Side-chain substitutions in a nanobody directed at a DUF167 protein

The target was a DUF167 domain-containing protein from unclassified Candidatus Aminicenantes, possibly a single domain of it. The binder was a 116-residue nanobody, numbered sequentially rather than by an antibody scheme. All structures and binding outcomes reported here were computed, not measured.

Target sequence: MARMLAVKAQPRSKSPGVEELGPDRFRVRVRAAPEKGKANAEIAERLAAHLGVSPSRLSLVRGAASSRKLFRLET

Starting nanobody: QVQLQESGGGLVQAGGSLRLSCAASGNISGVVLTGWYRQAPGKEREFVAGIVGDRTYYADSVKGRFTISRDNAKNTVYLQMNSLKPEDTAVYYCAAFDNAAFQWYWGQGTQVTVSS

Co-folded model of the target and the binder:
């Protein structure tokens, strides 16, 4: 089922990965810099991989320029 | 610190309508009302409708029948439910996300029962 996922983003990380902070709450560390949406794209890829879904199933609904983001997961 | 109060549930015949309200109060600085979920007996809580900024979102099962809206002056979100079906029977919860605490909050829920 579709749901909202909250993400704390950490760009320019030397240790990329996904940490579950609780139900539907994640910290996502990415190598990409925040500019030109590169961090947001890597966040979506890593979060999708962590959840076992295609990145096309995730859309960023809030916080494009913020470290605190909301994504929608489509079913 | 944040309190969410749902209202507007009840018993209605199939084909009928209900309007749910969810008002946020308390320390709502940094809190975003995100929408509505529901939970039928023996099932997991499922997304129904959401509103983030000016965008609205709906589960496929309610699209075209339910409409979500928001009144920012009252810190309230609404769910207009039309053409109700028995399969819409559930406890309906509003949901909010507190960005400062980085935590989800839920109301106590309001029962919607649709009889045939």
């Amino acid at each position: 089922m579709a749901r909202m996922l909250a993400v704390k983003a950490q760009p320019r990380s030397k240790s990329p990965g996904v940490e579950e902070l609780g139900p539907d709450r994640f910290r996502v560390r990415v190598r990409a810099a925040p500019e030109k949406g590169k961090a947001n794209a890597e966040i979506a890829e890593r979060l999708a991989a962590h959840l076992g879904v295609s990145p096309s199933r995730l859309s960023l609904v809030r916080g494009a320029a913020s470290s605190r983001k909301l994504f929608r997961l489509e079913t | 610190q944040v309190q969410l109060q749902e209202s507007g549930g009840g018993l209605v015949q199939a084909g009928g309508s209900l309007r749910l309200s969810c008002a946020a109060s308390g320390n709502i600085s940094g809190v975003v009302l995100t929408g509505w979920y529901r939970q039928a007996p023996g099932k997991e809580r499922e997304f129904v409708a959401g509103i983030v900024g000016d965008r609205t979102y709906y589960a496929d099962s309610v699209k075209g029948r339910f409409t979500i809206s928001r009144d920012n002056a009252k810190n309230t979100v609404y769910l207009q439910m039309n053409s109700l079906k028995p399969e819409d029977t559930a406890v309906y919860y509003c949901a909010a996300f507190d960005n400062a605490a980085f935590q989800w909050y839920w109301g106590q829920g309001t029962q919607v029962t649709v009889s045939s």

The site lay mainly on the target's β-strands, where the nonpolar Met4, Ala6, Leu21, Val61 and Leu70 sat among the basic Lys8, Arg25, Arg62, Arg68 and Arg72. The nanobody met it with its three binding loops, CDR1 to CDR3, and part of its framework. Each design was made from, and compared with, the running best, initially the starting nanobody. Substitutions were carried forward only if the prediction improved.

Design 1. Scoring of Arg55→Tyr + Phe102→Gly placed it about level with the running best in predicted binding. In CDR3, Phe102 had packed against target Ala6, Val7, Lys8, Leu21 and Arg25, with a backbone hydrogen bond to Arg25. The variant docked differently: Gly102 bonded backbone to backbone with target Leu60, which CDR2 Arg55 had only grazed, while Tyr55 lay against target Arg31 and hydrogen-bonded to Arg46. The tie therefore did not show that the ring was dispensable in the original pose.

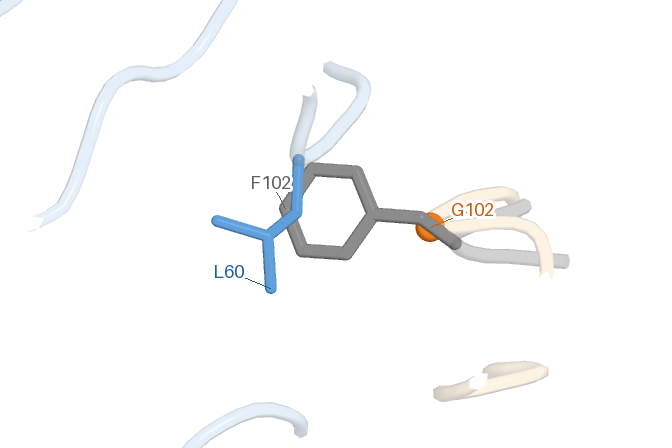
Phe102→Gly near target Leu60, with the old binder laid onto the new pose; in close-ups the old side chain is gray, the new one orange and target residues blue. In every panel, a dashed line is a polar contact in that particular model; the description keeps to bonds found in a majority of the models.

Design 2. With Tyr58→Asn + Phe102→Ala installed, the nanobody was predicted to be an inferior binder. No reliable pose emerged. CDR2 Tyr58 had only brushed target Arg72, so the likelier cause was at position 102, where a methyl group could hardly cover the surface occupied by a phenyl ring.

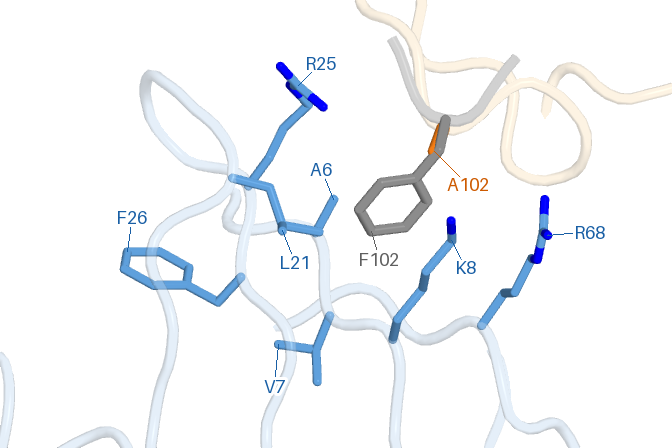
Phe102→Ala laid onto the earlier pose, with target Ala6, Val7, Lys8, Leu21 and Arg25.

Design 3. According to the prediction, Phe97→Pro + Asn99→Lys + Phe102→Ala made the binder worse at holding the target. Its placement was uncertain. CDR3 Phe97 had rested on target Ala6, Arg25 and Leu70, and the Asn99 backbone had bonded to target Arg68. Removing both rings probably cost nonpolar packing, and lysine brought positive charge toward a basic surface.

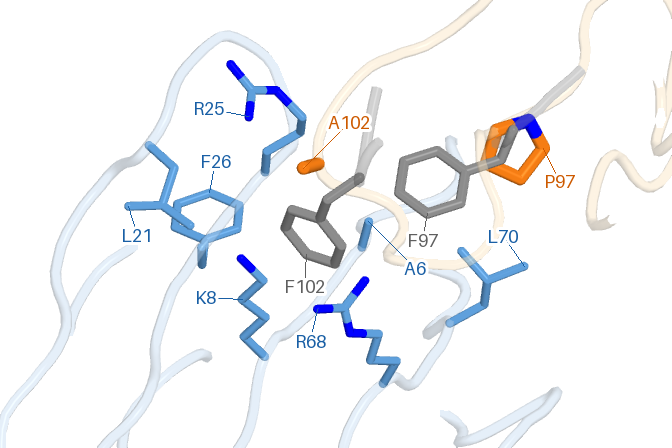
Phe102→Ala and Phe97→Pro laid onto the earlier pose, with target Ala6, Leu21, Arg25 and Leu70.

Design 4. For Val32→Gln + Gln103→Tyr, predicted affinity was lowered relative to the running best. CDR1 Val32 had packed against target Arg62, and CDR3 Gln103 had hydrogen-bonded to target Arg25. A longer polar side chain at 32 or a bulky ring at 103 may have disturbed these contacts, but no dependable pose was available to tell.

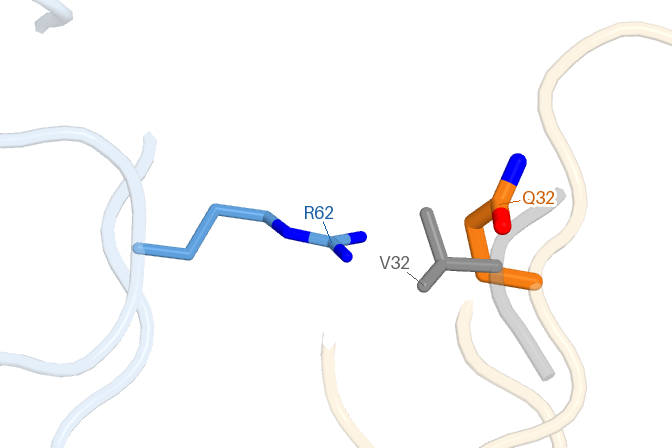
Val32→Gln beside target Arg62.

Design 5. Tyr57→His + Ala100→Leu scored below the running best in modelled binding. CDR2 Tyr57 had covered target Met4, Val61 and Arg72, and the backbone of CDR3 Ala100 had bonded to target Arg68. The variant could not be placed with confidence. The smaller, more polar histidine may have packed less well, or leucine may have crowded the loop.

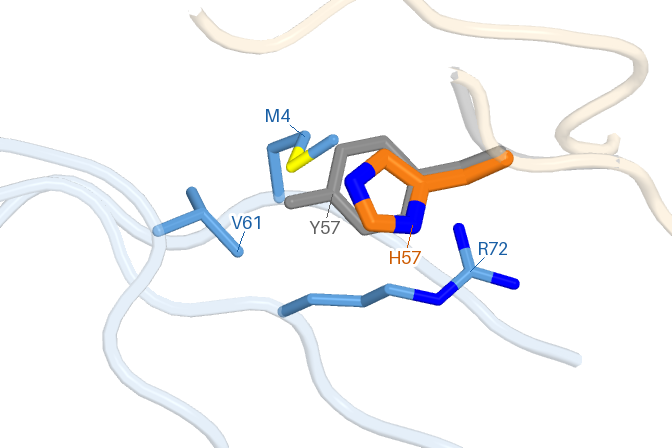
Tyr57→His laid onto the earlier pose, with target Met4, Val61 and Arg72.

Design 6. With Ser29→Ala + Asn99→Asp + Gln103→Glu installed, the nanobody was predicted to be a far superior binder. Asp99 kept the backbone bond to target Arg68, packed against that residue and formed a salt bridge with target Arg62. Glu103 turned the hydrogen bond to target Arg25 into a salt bridge. Swapping amides for carboxylates preserved shape while complementing the arginines' charge, a plausible source of the gain; CDR1 position 29 had no stable contact before or after.

Elsewhere, binder Leu33 gained packing on target Met4 and Leu70, and framework Asp60 paired with target Arg72, while binder Tyr57 left Arg72 and binder Trp104 left Leu70. This design became the running best, with all three substitutions carried forward.

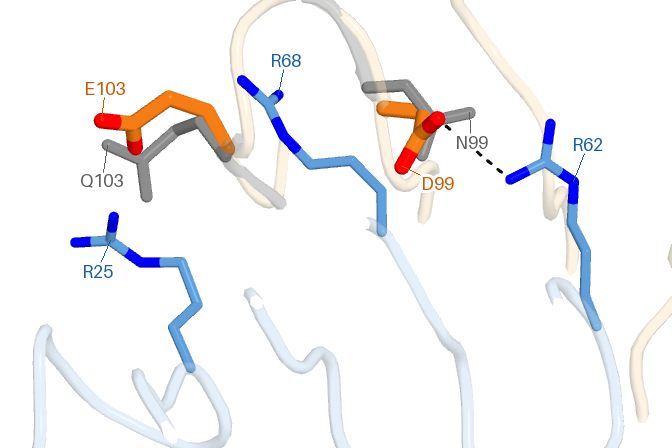
Asn99→Asp and Gln103→Glu with target Arg25, Arg62 and Arg68.

Design 7. According to the prediction, Val32→Gln + Val52→Tyr + Tyr57→Trp made the binder far worse at holding the target. No credible pose was found. Both valines had packed on target Arg62, with CDR2 Val52 also touching target Val61, and Tyr57 had lain on target Met4 and Val61. Enlarging all three side chains may have overfilled this region.

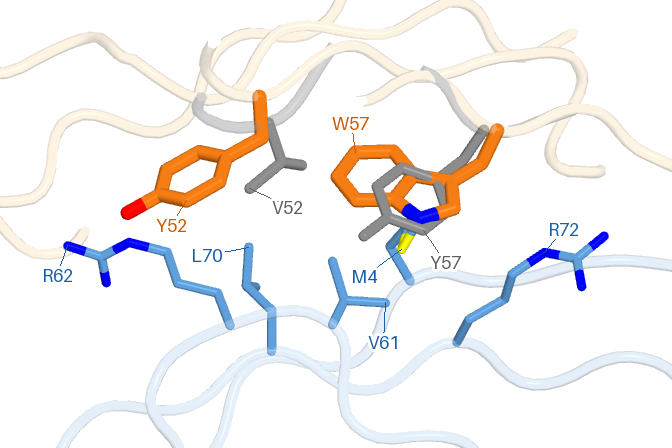
Tyr57→Trp and Val52→Tyr laid onto the earlier pose, with target Met4, Val61 and Arg62.

Design 8. For Val52→Lys + Ala59→Trp + Phe102→Ile, computed affinity was greatly lowered. The pose was unresolved. Lysine put a positive charge where valine had met target Val61 and Arg62, and tryptophan added bulk where CDR2 Ala59 had skimmed target Ala2, Arg72 and Glu74. Isoleucine kept position 102 nonpolar but lacked the flat ring. Any of these could have contributed.

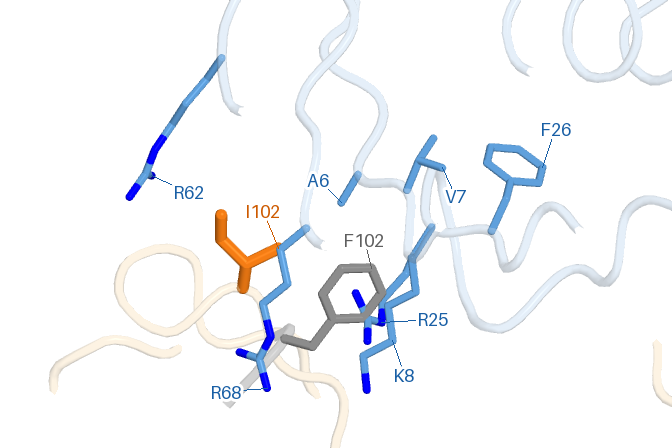
Phe102→Ile with target Ala6, Val7, Lys8 and Arg25.

Design 9. Scoring of Gly30→Ser + Trp104→Phe placed it above the running best in predicted binding. CDR3 Trp104 had packed on target Met4 and Arg25 and hydrogen-bonded to the backbone of target Asp24. Phe104, lacking the indole NH, simply packed on Asp24 and Arg25. CDR1 position 30 made no lasting contact in either form, while binder Leu33 lost target Leu70 and binder Tyr57 lost target Met4. These contacts did not explain the gain, and neither substitution could be credited alone. Both were carried forward in the new running best.

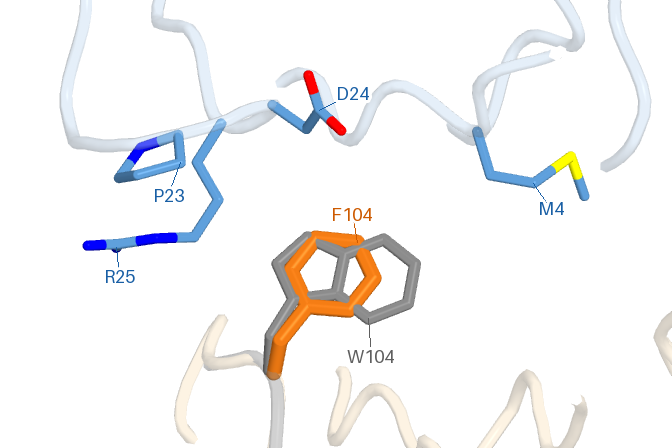
Trp104→Phe with target Met4, Pro23, Asp24 and Arg25.

Design 10. With Phe97→Tyr + Phe102→Lys + Phe104→Met installed, the nanobody was expected to be a far inferior binder. It had no trustworthy pose. All three phenylalanines had packed on target Arg25, so the design altered that residue's surroundings from several sides. Lys102 was particularly suspect, since it put positive charge where the ring had touched target Lys8 and Arg25.

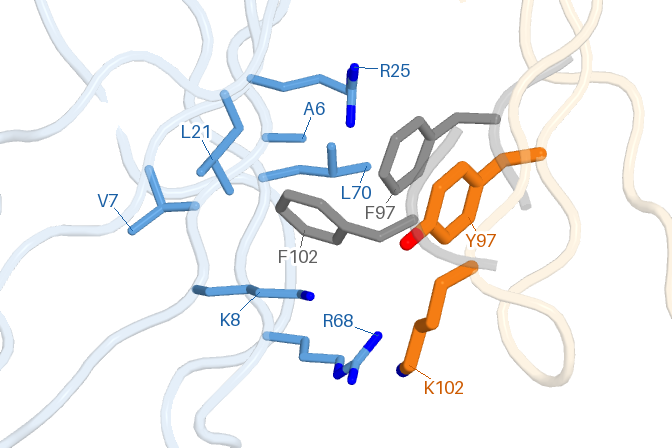
Phe102→Lys and Phe97→Tyr laid onto the earlier pose, with target Ala6, Lys8, Arg25 and Leu70.

Design 11. According to the prediction, Leu33→Ala + Tyr57→Trp + Phe102→Leu left the binder much less able to hold the target. Docking was inconclusive. Alanine shortened the CDR1 side chain that had reached target Met4, and tryptophan enlarged the ring on target Val61. Leucine at 102 may have matched the patch around target Ala6 and Leu21 in polarity but not in shape.

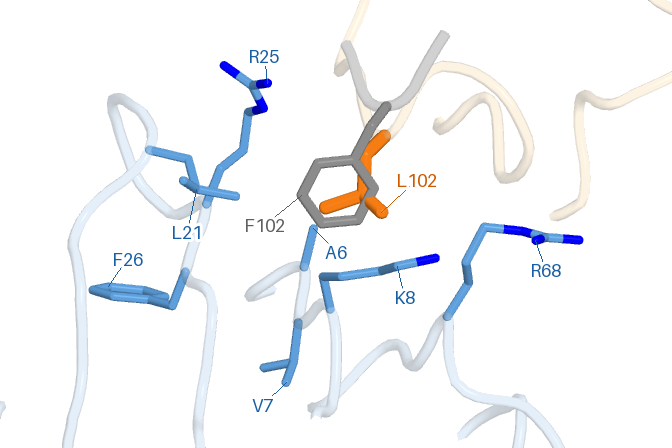
Phe102→Leu with target Ala6, Val7, Lys8, Leu21 and Arg25.

Design 12. For Tyr58→Arg + Phe97→Trp + Phe102→Met, predicted affinity fell steeply, and the model settled on no convincing pose. The Tyr58 backbone had bonded to target Arg72, so arginine there risked repulsion. In CDR3, a larger ring at 97 and a flexible chain at 102 may have spoiled the fit over target Ala6 and Arg25.

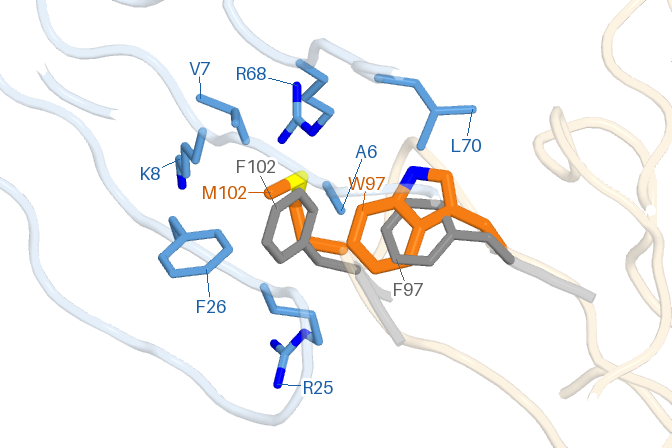
Phe102→Met and Phe97→Trp with target Ala6, Lys8, Arg25 and Leu70.

Design 13. Tyr57→Phe + Phe97→Trp + Asp99→Ser scored far below the running best in modelled binding. Ser99 kept the backbone bond to target Arg68 but lost the packing there and the salt bridge with target Arg62. Trp97 held target Ala6 and Leu70 but not Arg25, while Phe57 kept target Val61 and added Arg72.

Binder Leu33, Glu44 and Phe47 also lost contacts with the target's N-terminal strand. New contacts from binder Arg55 to target Leu60, and from Phe104 to target Met4 and Ala6, apparently did not compensate. The missing charge at 99 was a plausible contributor.

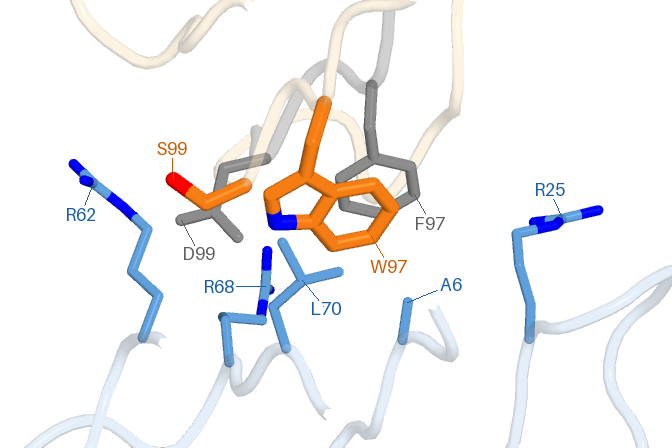
Phe97→Trp and Asp99→Ser with target Ala6, Arg25, Arg62, Arg68 and Leu70.

Design 14. With Tyr57→Lys + Glu103→Asp + Phe104→Met installed, the nanobody was predicted to be a much poorer binder. Its position on the target was undetermined. Aspartate kept the charge of Glu103 but may have been too short to pair well with target Arg25. The design also removed the rings that had lain on target Val61 and on Asp24 and Arg25, so length alone could not be blamed.

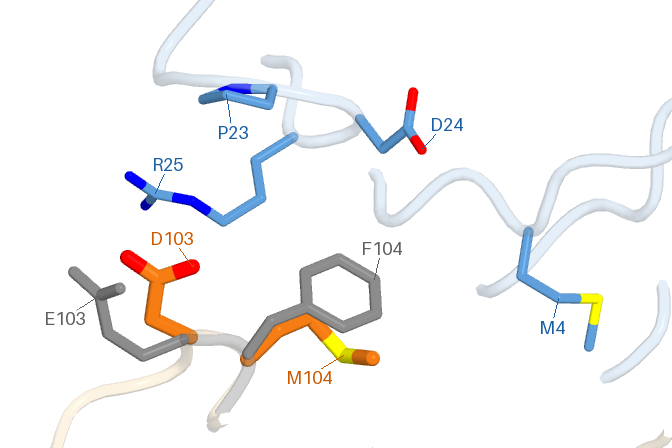
Phe104→Met and Glu103→Asp laid onto the earlier pose, with target Asp24 and Arg25.

Design 15. According to the prediction, Ala100→Glu + Phe102→Ser made the binder far worse at holding the target. Ser102 retained the backbone bond to target Arg25 but none of the ring's packing. Glu100 lost the backbone bond to target Arg68 and hardly reached that residue, despite its opposite charge. Binder Val52 also left target Val61, and Phe97 left Arg25. Extra negative charge without a well-placed partner seemed no replacement for packing.

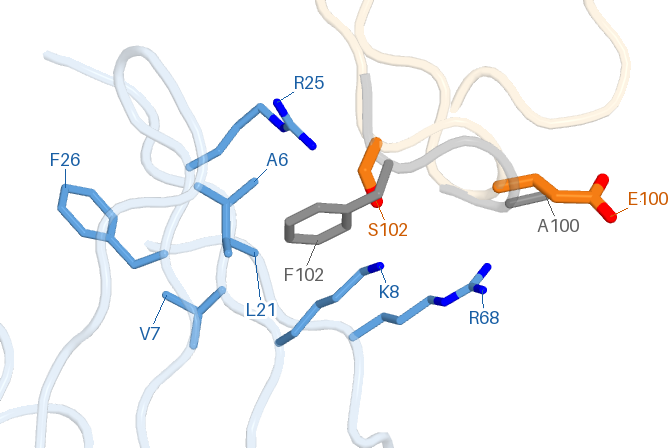
Phe102→Ser and Ala100→Glu with target Ala6, Lys8, Leu21, Arg25 and Arg68.

Design 16. For Phe102→Ser + Glu103→Tyr, computed affinity was sharply lowered. The pair removed the ring that had packed on target Arg25 and the carboxylate that had paired with it. No firm pose remained, suggesting that a ring one position along could not stand in for them.

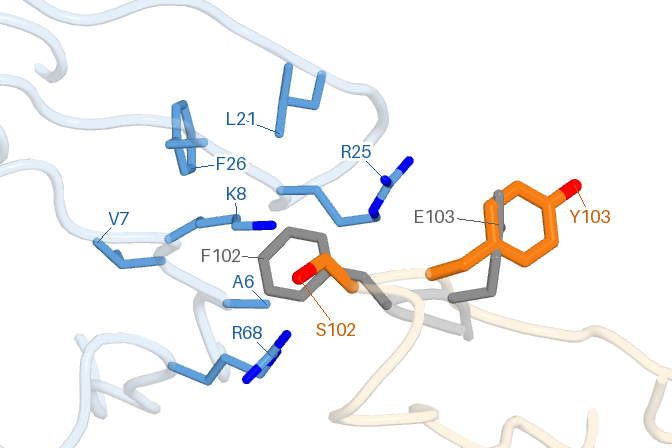
Phe102→Ser and Glu103→Tyr with target Ala6, Lys8, Leu21 and Arg25.

Design 17. Scoring of Asp99→Asn + Glu103→Gln placed it far below the running best in predicted binding. The restored amides could not form salt bridges with target Arg62 and Arg25, and the pose became uncertain. Because Ala29 remained and side-chain size barely changed, this reversal supported the acidic pair as the main source of the gain in design 6, without separating their contributions.

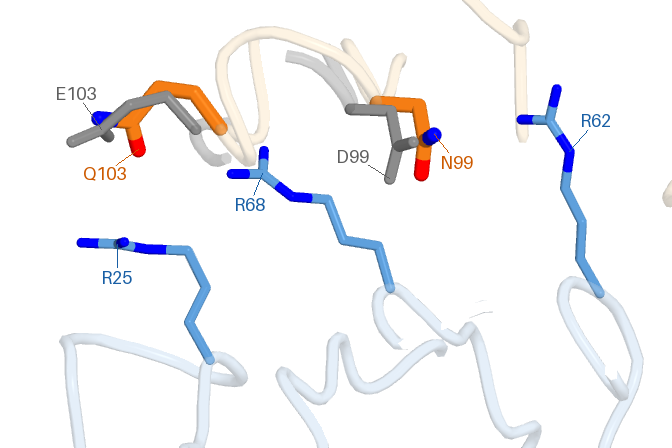
Asp99→Asn and Glu103→Gln with target Arg25, Arg62 and Arg68.

Design 18. With Val52→Ile + Ala59→Leu installed, the nanobody was predicted to be a roughly equivalent binder. Ile52 kept target Val61 and Arg62 but lost Leu70, which Val52 had touched in the running best. Leu59 reached target Met1 and binder Tyr57 regained Met4, while binder Asp60 lost its salt bridge with target Arg72 and its contact with Glu74. Gains and losses may have cancelled, and the running best was unchanged.

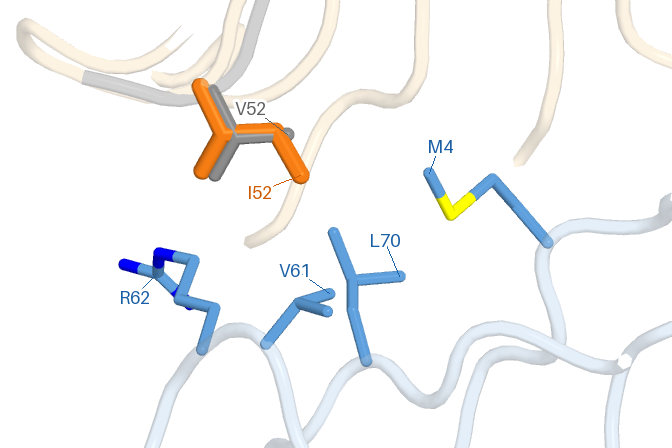
Val52→Ile with target Met4, Val61, Arg62 and Leu70.

The best design overall was design 9, carrying Ser29→Ala + Gly30→Ser + Asn99→Asp + Gln103→Glu + Trp104→Phe. It was predicted to bind far better than the starting nanobody, with a confidently modelled interface.

Final nanobody: QVQLQESGGGLVQAGGSLRLSCAASGNIASVVLTGWYRQAPGKEREFVAGIVGDRTYYADSVKGRFTISRDNAKNTVYLQMNSLKPEDTAVYYCAAFDDAAFEFYWGQGTQVTVSS

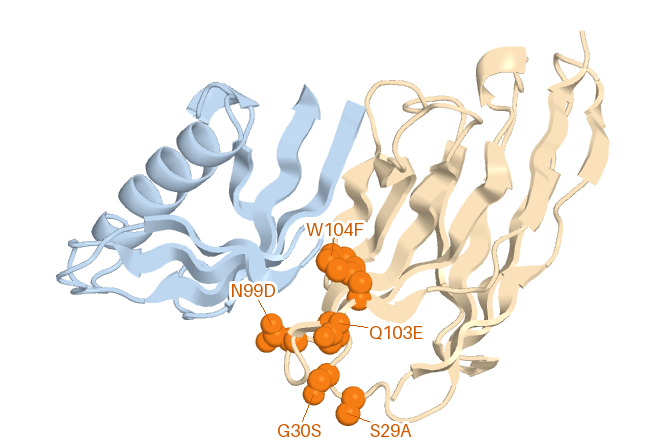
The final complex, with the target pale blue, the binder pale orange and side chains that differ from the start shown as orange spheres.

Overall, the predictions favored a CDR3 that combined well-placed acids with aromatic packing. The best-supported feature was the pair of binder Asp99 and Glu103, facing target Arg62 and Arg25. Phe102 covered the target patch from Ala6 to Lys8, Leu21 and Arg25, flanked by Phe97 on target Ala6 and Leu70 and Phe104 on target Asp24. Every replacement of Phe102 accompanied a poorer prediction or a different pose, although none was tested alone.

Outside CDR3, the favored design had compact nonpolar side chains at binder positions 32, 33 and 52, against target Arg62, Met4 and Val61 respectively, with Tyr57 also on Val61. Framework Phe47 lay along the target's N-terminal strand, and Asp60 paired with target Arg72. Modest aliphatic enlargement at 52 and 59 was tolerated. The predictions disfavored combinations that neutralized the CDR3 acids, stripped its rings, put lysine or arginine against this basic face, or introduced larger aromatics at 52, 57 or 97.